# Questions at the interface: a nanobody on a DUF5655 protein

## The surface the binder covers

The target is a DUF5655 domain-containing protein from Corynebacterium; the sequence shown may be one domain of it. The binder is a nanobody, which meets its target mainly through three loops, CDR1 to CDR3. Structures and outcomes alike are computed: each answer below is a predicted change in binding, not one measured at the bench.

Target sequence: MNNRDDVLEYFGARDAELALYDAFESAVLERWPDTRITVHRTQVSFYNRYLFAVASLPYRRMNGWPEHCLVITFGVTDQLTSPRIAVATEPYPRRWTHHVVVSRPEEIDDELMGWVGQAWTFSMEK

Starting binder sequence: QVQLQESGGGLVQAGGSLRLSCTASGRTSDLFEVGWFRQAPGKEREFVATVEWDGGDTDYADSVKGRFTISRDNAKNTVYLQMNSLKPEDTAVYYCAASWFPFGGSPELVDYWGQGTQVTVSS

Predicted starting complex, target first:
Amino acid sequence: MNNRDDVLEYFGARDAELALYDAFESAVLERWPDTRITVHRTQVSFYNRYLFAVASLPYRRMNGWPEHCLVITFGVTDQLTSPRIAVATEPYPRRWTHHVVVSRPEEIDDELMGWVGQAWTFSMEK
Amino acid sequence: QVQLQESGGGLVQAGGSLRLSCTASGRTSDLFEVGWFRQAPGKEREFVATVEWDGGDTDYADSVKGRFTISRDNAKNTVYLQMNSLKPEDTAVYYCAASWFPFGGSPELVDYWGQGTQVTVSS
């Protein structure tokens, strides 16, 4: 299976969003080289033993969102507090799903990847 | 907040049909995706079907393709799961799931769950 072809098909002509994705994918693989990546119709999913993060196109814009952006989704045991977190929900006790909107490659930074790292650890210890 | 209410579960003979309903209330205009998962005794919660909240694309688990149909009634804020040709292995608690973002069959990405409705298929 050629994962790159699937990524290109998912993003289509959305070059700005693809650049954000490539920055995120690179940051993940630099930290966790054995990450398994699966492209679905609606998202790109990142696995260690279990799913720890998702990158997705924002099929629906909320007020104030950039025209070209990517949504990074991950789950941890506690609610994170930051203006960068667009949405956080608690579908189960002590399991918080977070959605972070990124619109520039430099927003794929140590803070974001620190949060993703918490999700990576949370997923691995299931 | 979004609340999800399932109905339509019950006991049915193999080969029969049931129609499940999930009614969403609260801040439903921001939902992206609503769908169904199921959990059999001793098993993990597994994906069944999903539909984009605005009546867009659908997706199904391989085990239910051709037998189950997910649909949406815009006027009632309700998603339906039509289950035909039911088999004993379809026996499970069926949960409605909703999210503001794609969850693509991943229960870890679901923002809201319903309480569940029991479906029992006897041989």

Residues are numbered sequentially along each chain. The covered surface has a greasy center on the target's strands, with V54, V71, T73 and V87, and M62 and W65 on nearby loops. Around it lie polar and charged residues: R41, T42, Q43, R60, H99 and K126. In the starting model, CDR3 covers the center, while acids in CDR2 face R41 and R60. Each step below changes the template, meaning the best design so far.

## The CDR2 edge and the start of CDR3

Problem: Binder residue D54, in CDR2, forms a salt bridge with target R60. D54M swaps that acid for a greasy, uncharged side chain. Would D54M be a gain or a loss for binding to the target?

Solution: Neither one, by prediction, and the template stays. M54 only grazes Y59 and R60. The lost salt bridge probably contributes little here.

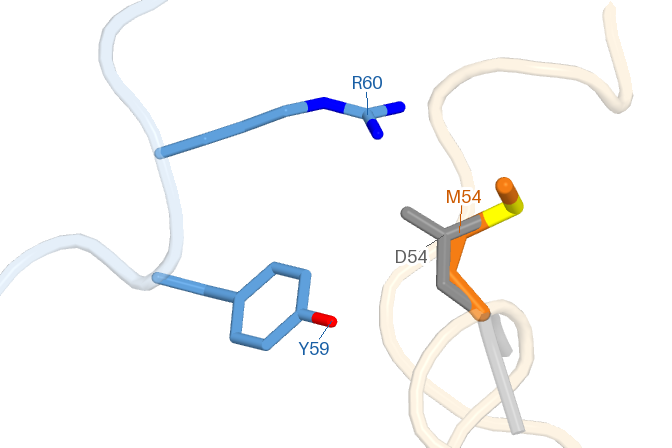
Close-up of D54M, with the old side chain in gray, the new one in orange and target residues Y59 and R60 in blue. The close-ups each come from a single predicted structure, whose polar contacts are dashed; the text counts only contacts that most of the models share.

Problem: W100, early in CDR3, packs against target M62 and V87. G104, at the middle of the loop, lightly touches T42 and Q43. This step makes two substitutions, W100L and G104V. Does the pair weaken the interaction between the binder and the target?

Solution: No, the interaction is predicted to be essentially unaffected; the template stays. L100 keeps V87 and V104 packs on H40 and Q43, but P102 loses S56 and E108 loses its backbone hydrogen bond to T97. These gains and losses may roughly cancel.

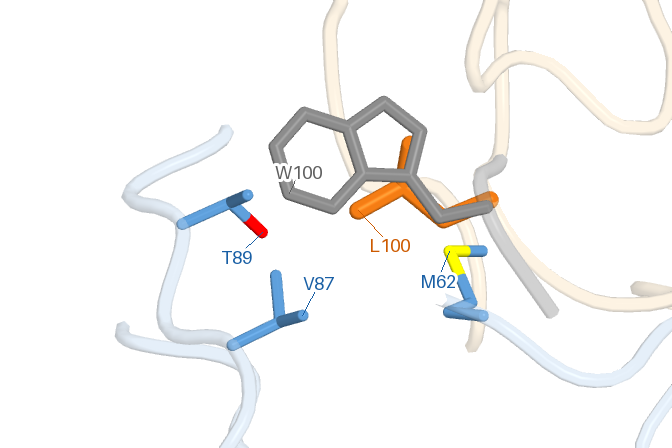
Close-up of W100L, with target residues M62, V87 and T89.

## The far end of CDR3

Problem: E108 forms a salt bridge with target K126, and its backbone hydrogen-bonds to T97. Next to it, L109 sits among L51, V54 and T73. The substitutions are E108K and L109E. Does the E108K, L109E variant represent an improvement in binding to the target?

Solution: No, a large predicted regression, so the template stays. The model gives no reliable placement for the variant, so its new contacts are unknown. A lysine near K126 and a charge in L109's greasy surroundings are both plausible causes, and this step cannot separate them.

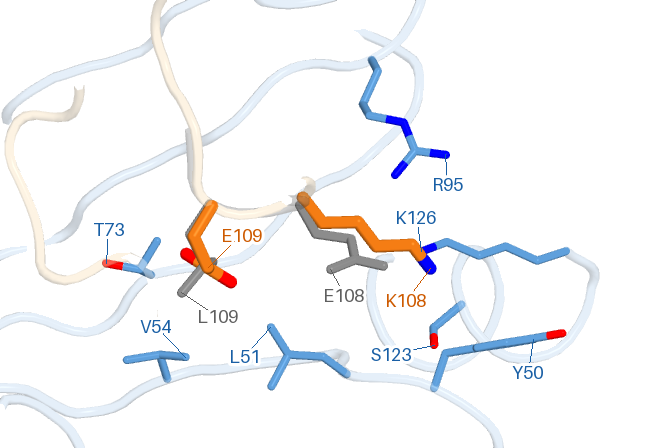
Close-up of L109E and E108K, the variant laid onto the earlier design's pose, with target residues Y50, L51, V54, T73, R95, S123 and K126.

Problem: E108 is tested again, now as E108P, together with G104F, which puts a large aromatic ring where glycine lightly touches T42 and Q43. Please excuse the basic question, but what do G104F and E108P do to affinity for the target?

Solution: They reduce it, according to the prediction, and the template stays. The variant's pose is uncertain. Proline has no charge to offer K126, which may be part of the cost, though G104F could share the blame.

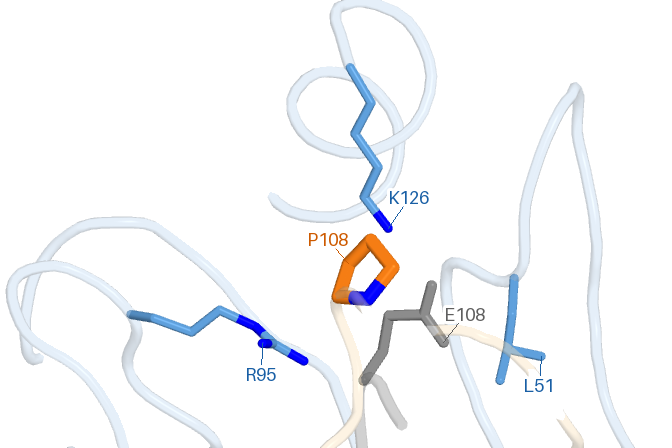
Close-up of E108P, with target residues L51, R95 and K126.

Problem: Three substitutions come together. L31W enlarges a CDR1 residue that just reaches R60, W100E puts an acid where tryptophan packs on M62 and V87, and L109A trims the leucine that fills the space by L51, V54 and T73. Would the trio be a gain or a loss for binding to the target?

Solution: A loss, and a large one in the prediction; the template stays. No dependable pose comes with it. Alanine is too small to cover what leucine covers, and glutamate suits a greasy patch poorly, but nothing here tells the three apart.

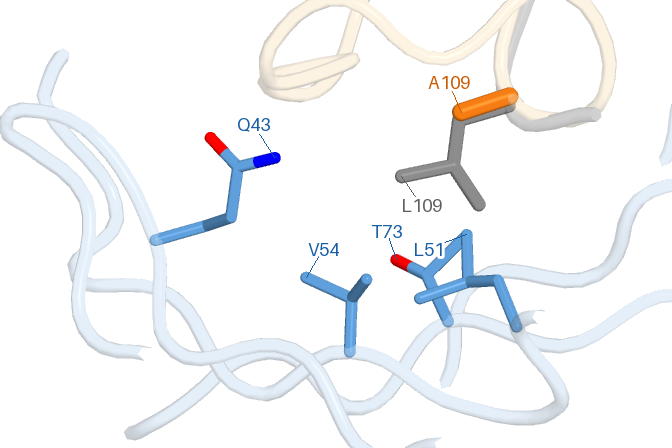
Close-up of L109A, the variant laid onto the earlier design's pose, with target residues Q43, L51, V54 and T73.

Problem: W100L returns, this time with L109E. The old residues are the tryptophan on M62 and V87 and the leucine on L51, V54 and T73. Does this pair weaken the interaction between the binder and the target?

Solution: Yes, it is predicted to weaken the interaction, and the template stays. The modelled placement is again unreliable. W100L was tolerated beside G104V, so suspicion falls on L109E, whose charge sits badly among greasy neighbors. That remains an inference.

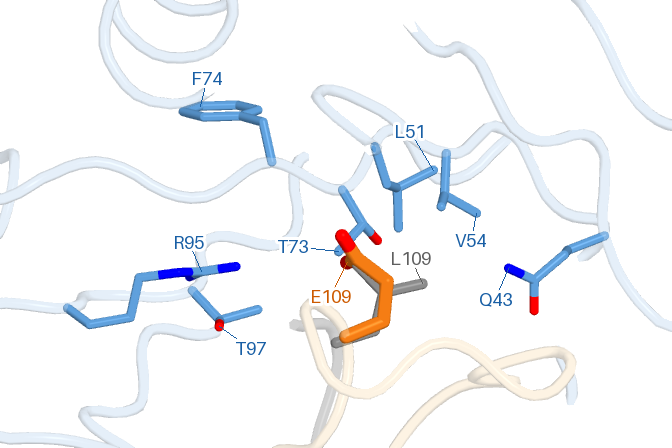
Close-up of L109E, with target residues Q43, L51, V54, T73, F74, R95 and T97.

## From R41 across to K126

Problem: E52, in CDR2, forms a salt bridge with target R41. E52Q keeps nearly the same shape but removes the charge. Does the E52Q variant represent an improvement in binding to the target?

Solution: No; predicted binding is neither better nor worse, and the template stays. Q52 brushes R41 and T42. In this model E108 also loses its contacts with T97 and K126, while the backbone of L31 gains a hydrogen bond to R60. The contacts alone would suggest a cost, so they do not explain the result.

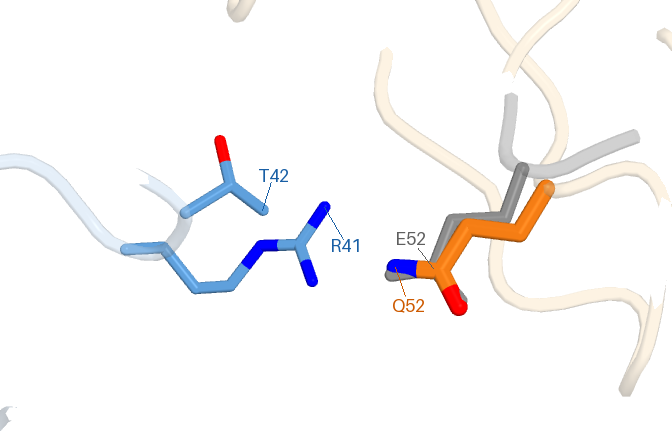
Close-up of E52Q, with target residues R41 and T42.

Problem: F101 lies on W65, V71, V87 and H99, at the center of the patch. D111 hydrogen-bonds to T89 and H99. The substitutions are F101L and D111W. Please excuse the basic question, but what do they do to affinity for the target?

Solution: They reduce it, in the model's estimate, so the template stays. The new pose cannot be trusted in detail. Tryptophan cannot replace the acid's charge, a plausible loss beside H99, but F101L may matter too.

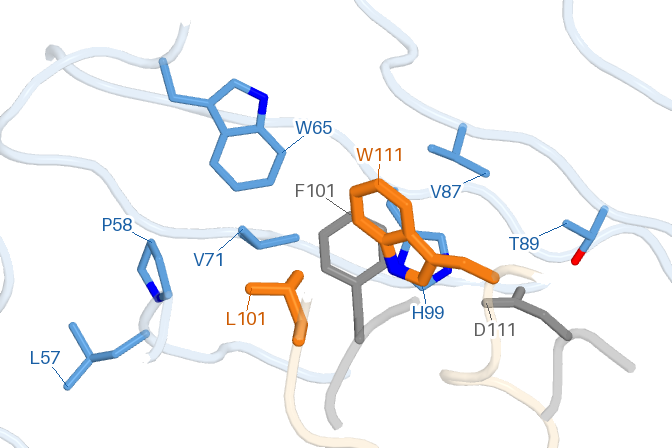
Close-up of F101L and D111W, with target residues L57, P58, W65, V71, V87, T89 and H99.

Problem: D57, in CDR2, packs on R41 and forms a salt bridge with it; D57I gives up the charge. E108D shortens the acid that faces K126 but keeps its charge. Would D57I with E108D be a gain or a loss for binding to the target?

Solution: A gain, by prediction, and this variant becomes the template. I57 still packs on R41. D108 keeps the K126 salt bridge and the backbone bond to T97, and adds packing on F122. L109 also reaches F74, while W100 and F101 lose V87. The shorter acid seems to suit this corner, though D57I may contribute.

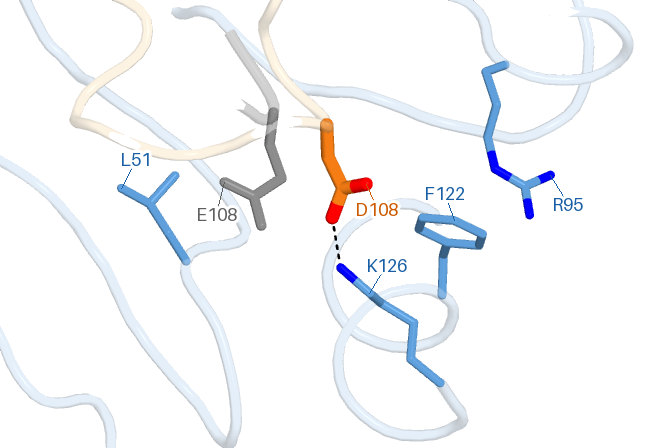
Close-up of E108D, with target residues L51, R95, F122 and K126.

## The CDR3 tip and its neighbors

Problem: In the new template, F101 packs on W65, V71 and H99, and P102 on T42, Q43 and S56. F101L and P102S make both side chains smaller. Does the pair weaken the interaction between the binder and the target?

Solution: Yes, a large weakening is predicted, and the template stays. L101 keeps only H99. S102 hydrogen-bonds to T42 but loses Q43 and S56, and D108 loses T97 and F122. The smaller side chains probably leave the center less well covered.

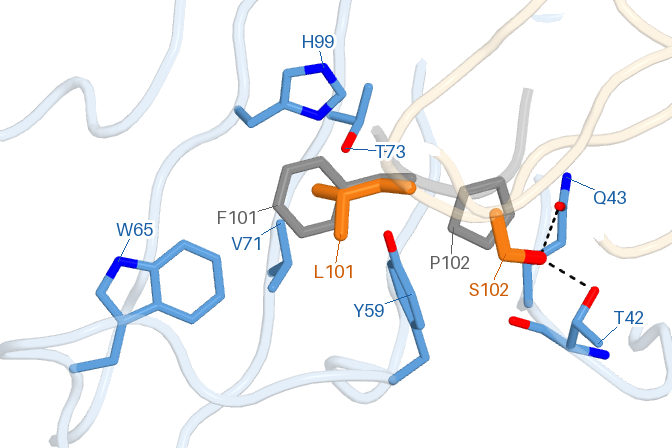
Close-up of F101L and P102S, with target residues T42, Q43, Y59, W65, V71, T73 and H99.

Problem: W100 now only skims V87, T89 and H99. W100L is tried alone, replacing a broad aromatic side chain with a compact greasy one. Does the W100L variant represent an improvement in binding to the target?

Solution: Yes, a predicted improvement, and it becomes the template. L100 packs on V87, and Y112 now packs on T89. A smaller greasy residue probably fits better here. With G104V on the earlier template, the same substitution brought no change, so its value may depend on its surroundings.

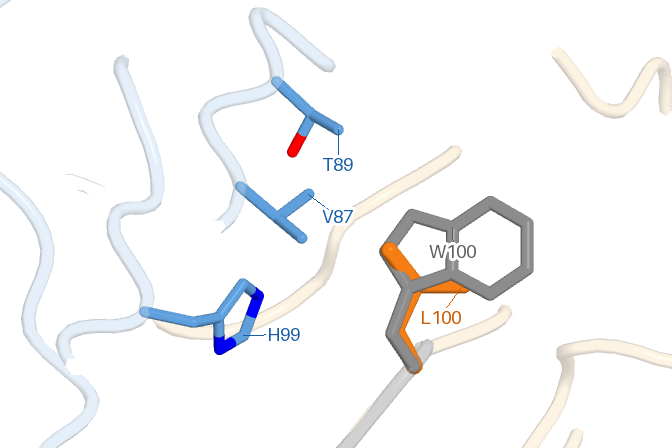
Close-up of W100L, with target residues V87, T89 and H99.

Problem: E52 still holds its salt bridge with R41. E52Y replaces the acid with a bulky aromatic residue that can also hydrogen-bond. Please excuse the basic question, but what does E52Y do to affinity for the target?

Solution: It reduces it, by a large predicted margin, so the template stays. Y52 hydrogen-bonds to R41, and binder residues R45 and W113 gain contact with Y92, but F32 loses T42 and P102 loses Q43. Since E52Q also dropped the charge at no predicted cost, tyrosine's bulk is the likelier problem.

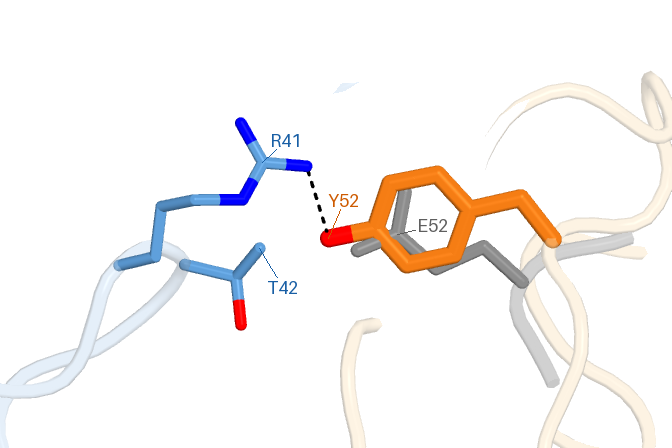
Close-up of E52Y, with target residues R41 and T42.

## CDR1 beside the CDR3 tip

Problem: Three substitutions are made. D30Y changes a CDR1 acid that lightly touches R60 and M62, I57N makes the residue packed on R41 polar, and Y112K replaces the tyrosine on T89. Would the trio be a gain or a loss for binding to the target?

Solution: A gain, as predicted, and the trio enters the template. Y30 grazes R60, N57 still packs on R41, and K112 barely reaches P91. These contacts do not explain the gain, and none of the three can be credited alone.

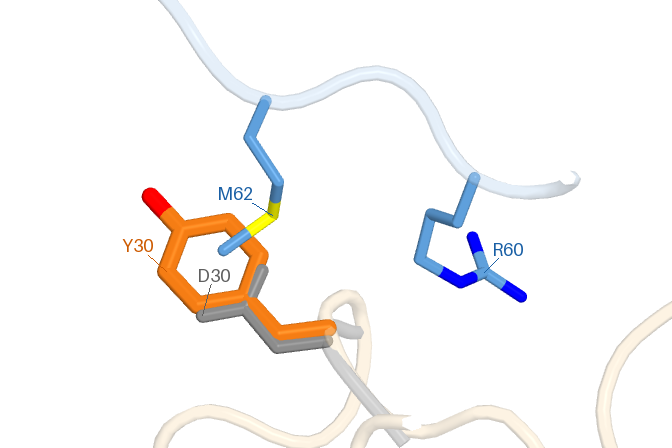
Close-up of D30Y, with target residues R60 and M62.

Problem: L31 has slight contact with R60, and F101 packs on W65, V71 and H99. L31Q makes the first polar; F101M makes the second flexible and non-aromatic. Does the pair weaken the interaction between the binder and the target?

Solution: Yes, it is predicted to weaken the interaction greatly; the template stays. Without a reliable pose, the cause cannot be assigned to either substitution.

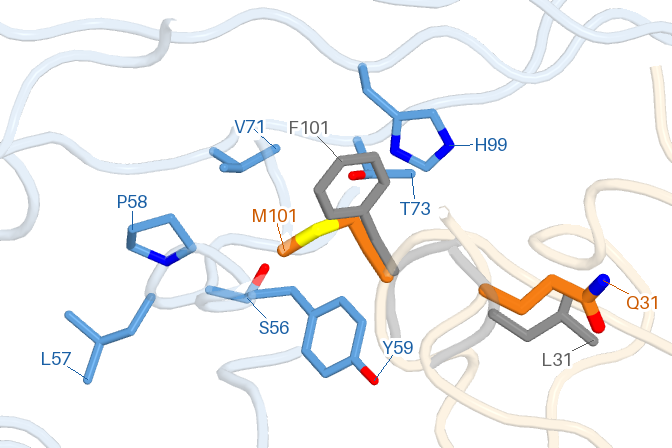
Close-up of F101M and L31Q, with target residues S56, L57, P58, Y59, V71, T73 and H99.

Problem: L31I makes a small change of shape in CDR1. P102L replaces the proline that packs on T42, Q43 and S56. Does the L31I, P102L variant represent an improvement in binding to the target?

Solution: No, a large predicted regression, and the template stays. The pose is again unclear. L31I is the milder change, so P102L is the likelier culprit, but the two were not separated.

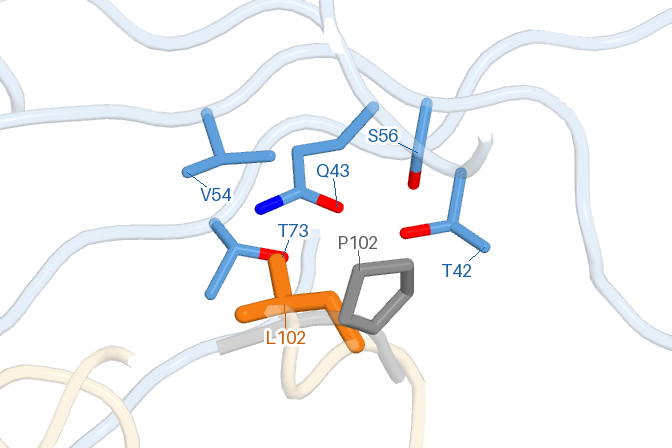
Close-up of P102L, with target residues T42, Q43, V54, S56 and T73.

Problem: F32 packs on T42 and Y59, P102 on T42, Q43 and S56, and D108 holds K126, T97 and F122. The substitutions are F32N, P102I and D108F. Please excuse the basic question, but what do they do to affinity for the target?

Solution: They reduce it, by a large margin in the prediction, so the template stays. The whole pose shifts. F108 packs on G75, V76, R95 and F122 but cannot pair with K126's charge, and E52 and N57 lose R41. New contacts evidently do not compensate in the model, and the blame stays shared.

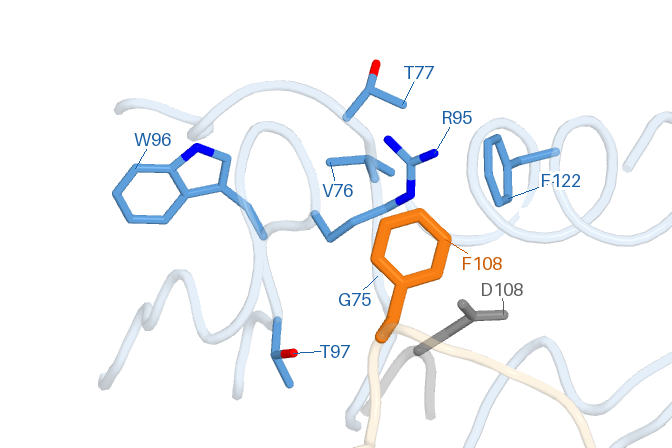
Close-up of D108F, with target residues G75, V76, T77, R95, W96, T97 and F122.

## CDR2 and the body of CDR3

Problem: G55, in CDR2, has no steady contact with the target, and F101 packs on W65, V71 and H99. The substitutions are G55D and F101M. Would the pair be a gain or a loss for binding to the target?

Solution: A gain, by prediction, and the pair joins the template. D55 still touches nothing steadily, while M101 keeps all three of F101's partners. Methionine is evidently greasy and long enough to hold them, though unchanged contacts do not explain a gain.

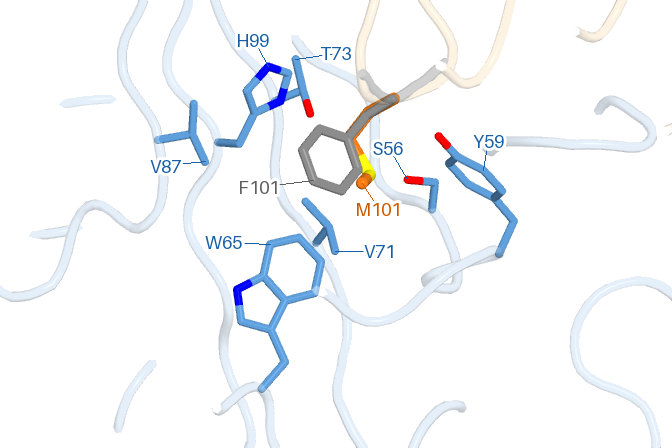
Close-up of F101M, with target residues S56, Y59, W65, V71, T73, V87 and H99.

Problem: D54 has its salt bridge with R60, G104 lightly touches Q43, S45, Y47 and L51, and S106 packs on L51. The substitutions are D54R, G104D and S106D. Does the trio weaken the interaction between the binder and the target?

Solution: Yes, a large weakening is predicted, and the template stays. D104 hydrogen-bonds to Q43, S45 and Y47, and D106 pairs with K126, yet R54 only packs on Y59. Placing an arginine near R60 is a plausible cost, but the step does not isolate it.

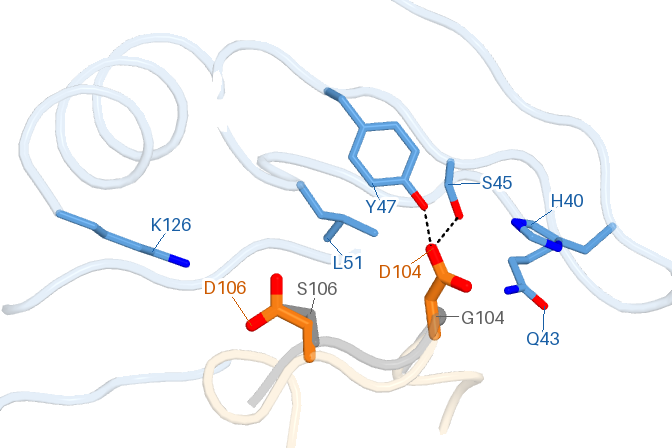
Close-up of G104D and S106D, with target residues H40, Q43, S45, Y47, L51 and K126.

## The final design

The best design is the template that carries G55D and F101M. It is predicted to bind far better than the starting design, from which it differs by D30Y, G55D, D57N, W100L, F101M, E108D and Y112K.

Final binder sequence: QVQLQESGGGLVQAGGSLRLSCTASGRTSYLFEVGWFRQAPGKEREFVATVEWDDGNTDYADSVKGRFTISRDNAKNTVYLQMNSLKPEDTAVYYCAASLMPFGGSPDLVDKWGQGTQVTVSS

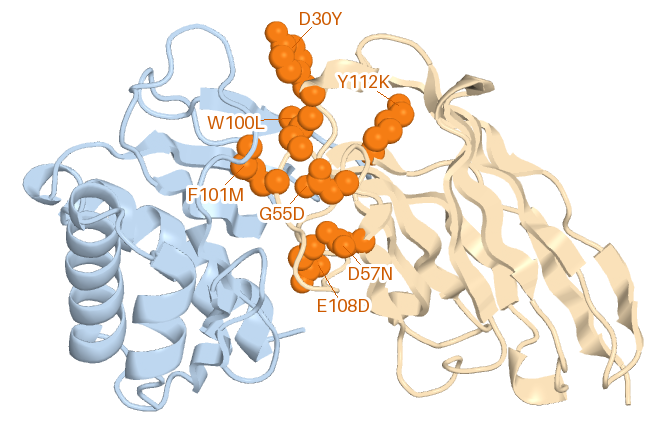
The whole final complex, with the target in pale blue, the binder in pale orange and the side chains that differ from the start as orange spheres.

## What this target wants from a binder

The predictions favor a greasy CDR3 center. L109 lies among L51, V54, T73 and F74, and every variant that made it charged or small did worse, always alongside other substitutions. Position 100 favors leucine over tryptophan in the later template. Position 101 needs a sizeable greasy side chain on W65, V71 and H99: methionine serves in the final design, while leucine appears only in losing pairs. P102 is best left alone, since serine, leucine and isoleucine all came with large losses, though never by themselves.

Around that center, charge should complement the target. An acid at 108 faces K126, and aspartate is the favored form; lysine, proline and phenylalanine all appear in weaker variants. D111 holds T89 and H99, and its one replacement, in a pair, did worse. At 52, facing R41, glutamine is tolerated but tyrosine is not. At 54, near R60, methionine is tolerated, while arginine appears only in a losing trio.

Avoid charge at 109, bulk at 52 and a lost acid at 108. Above all, new contacts do not guarantee a predicted gain: several weaker variants make them too.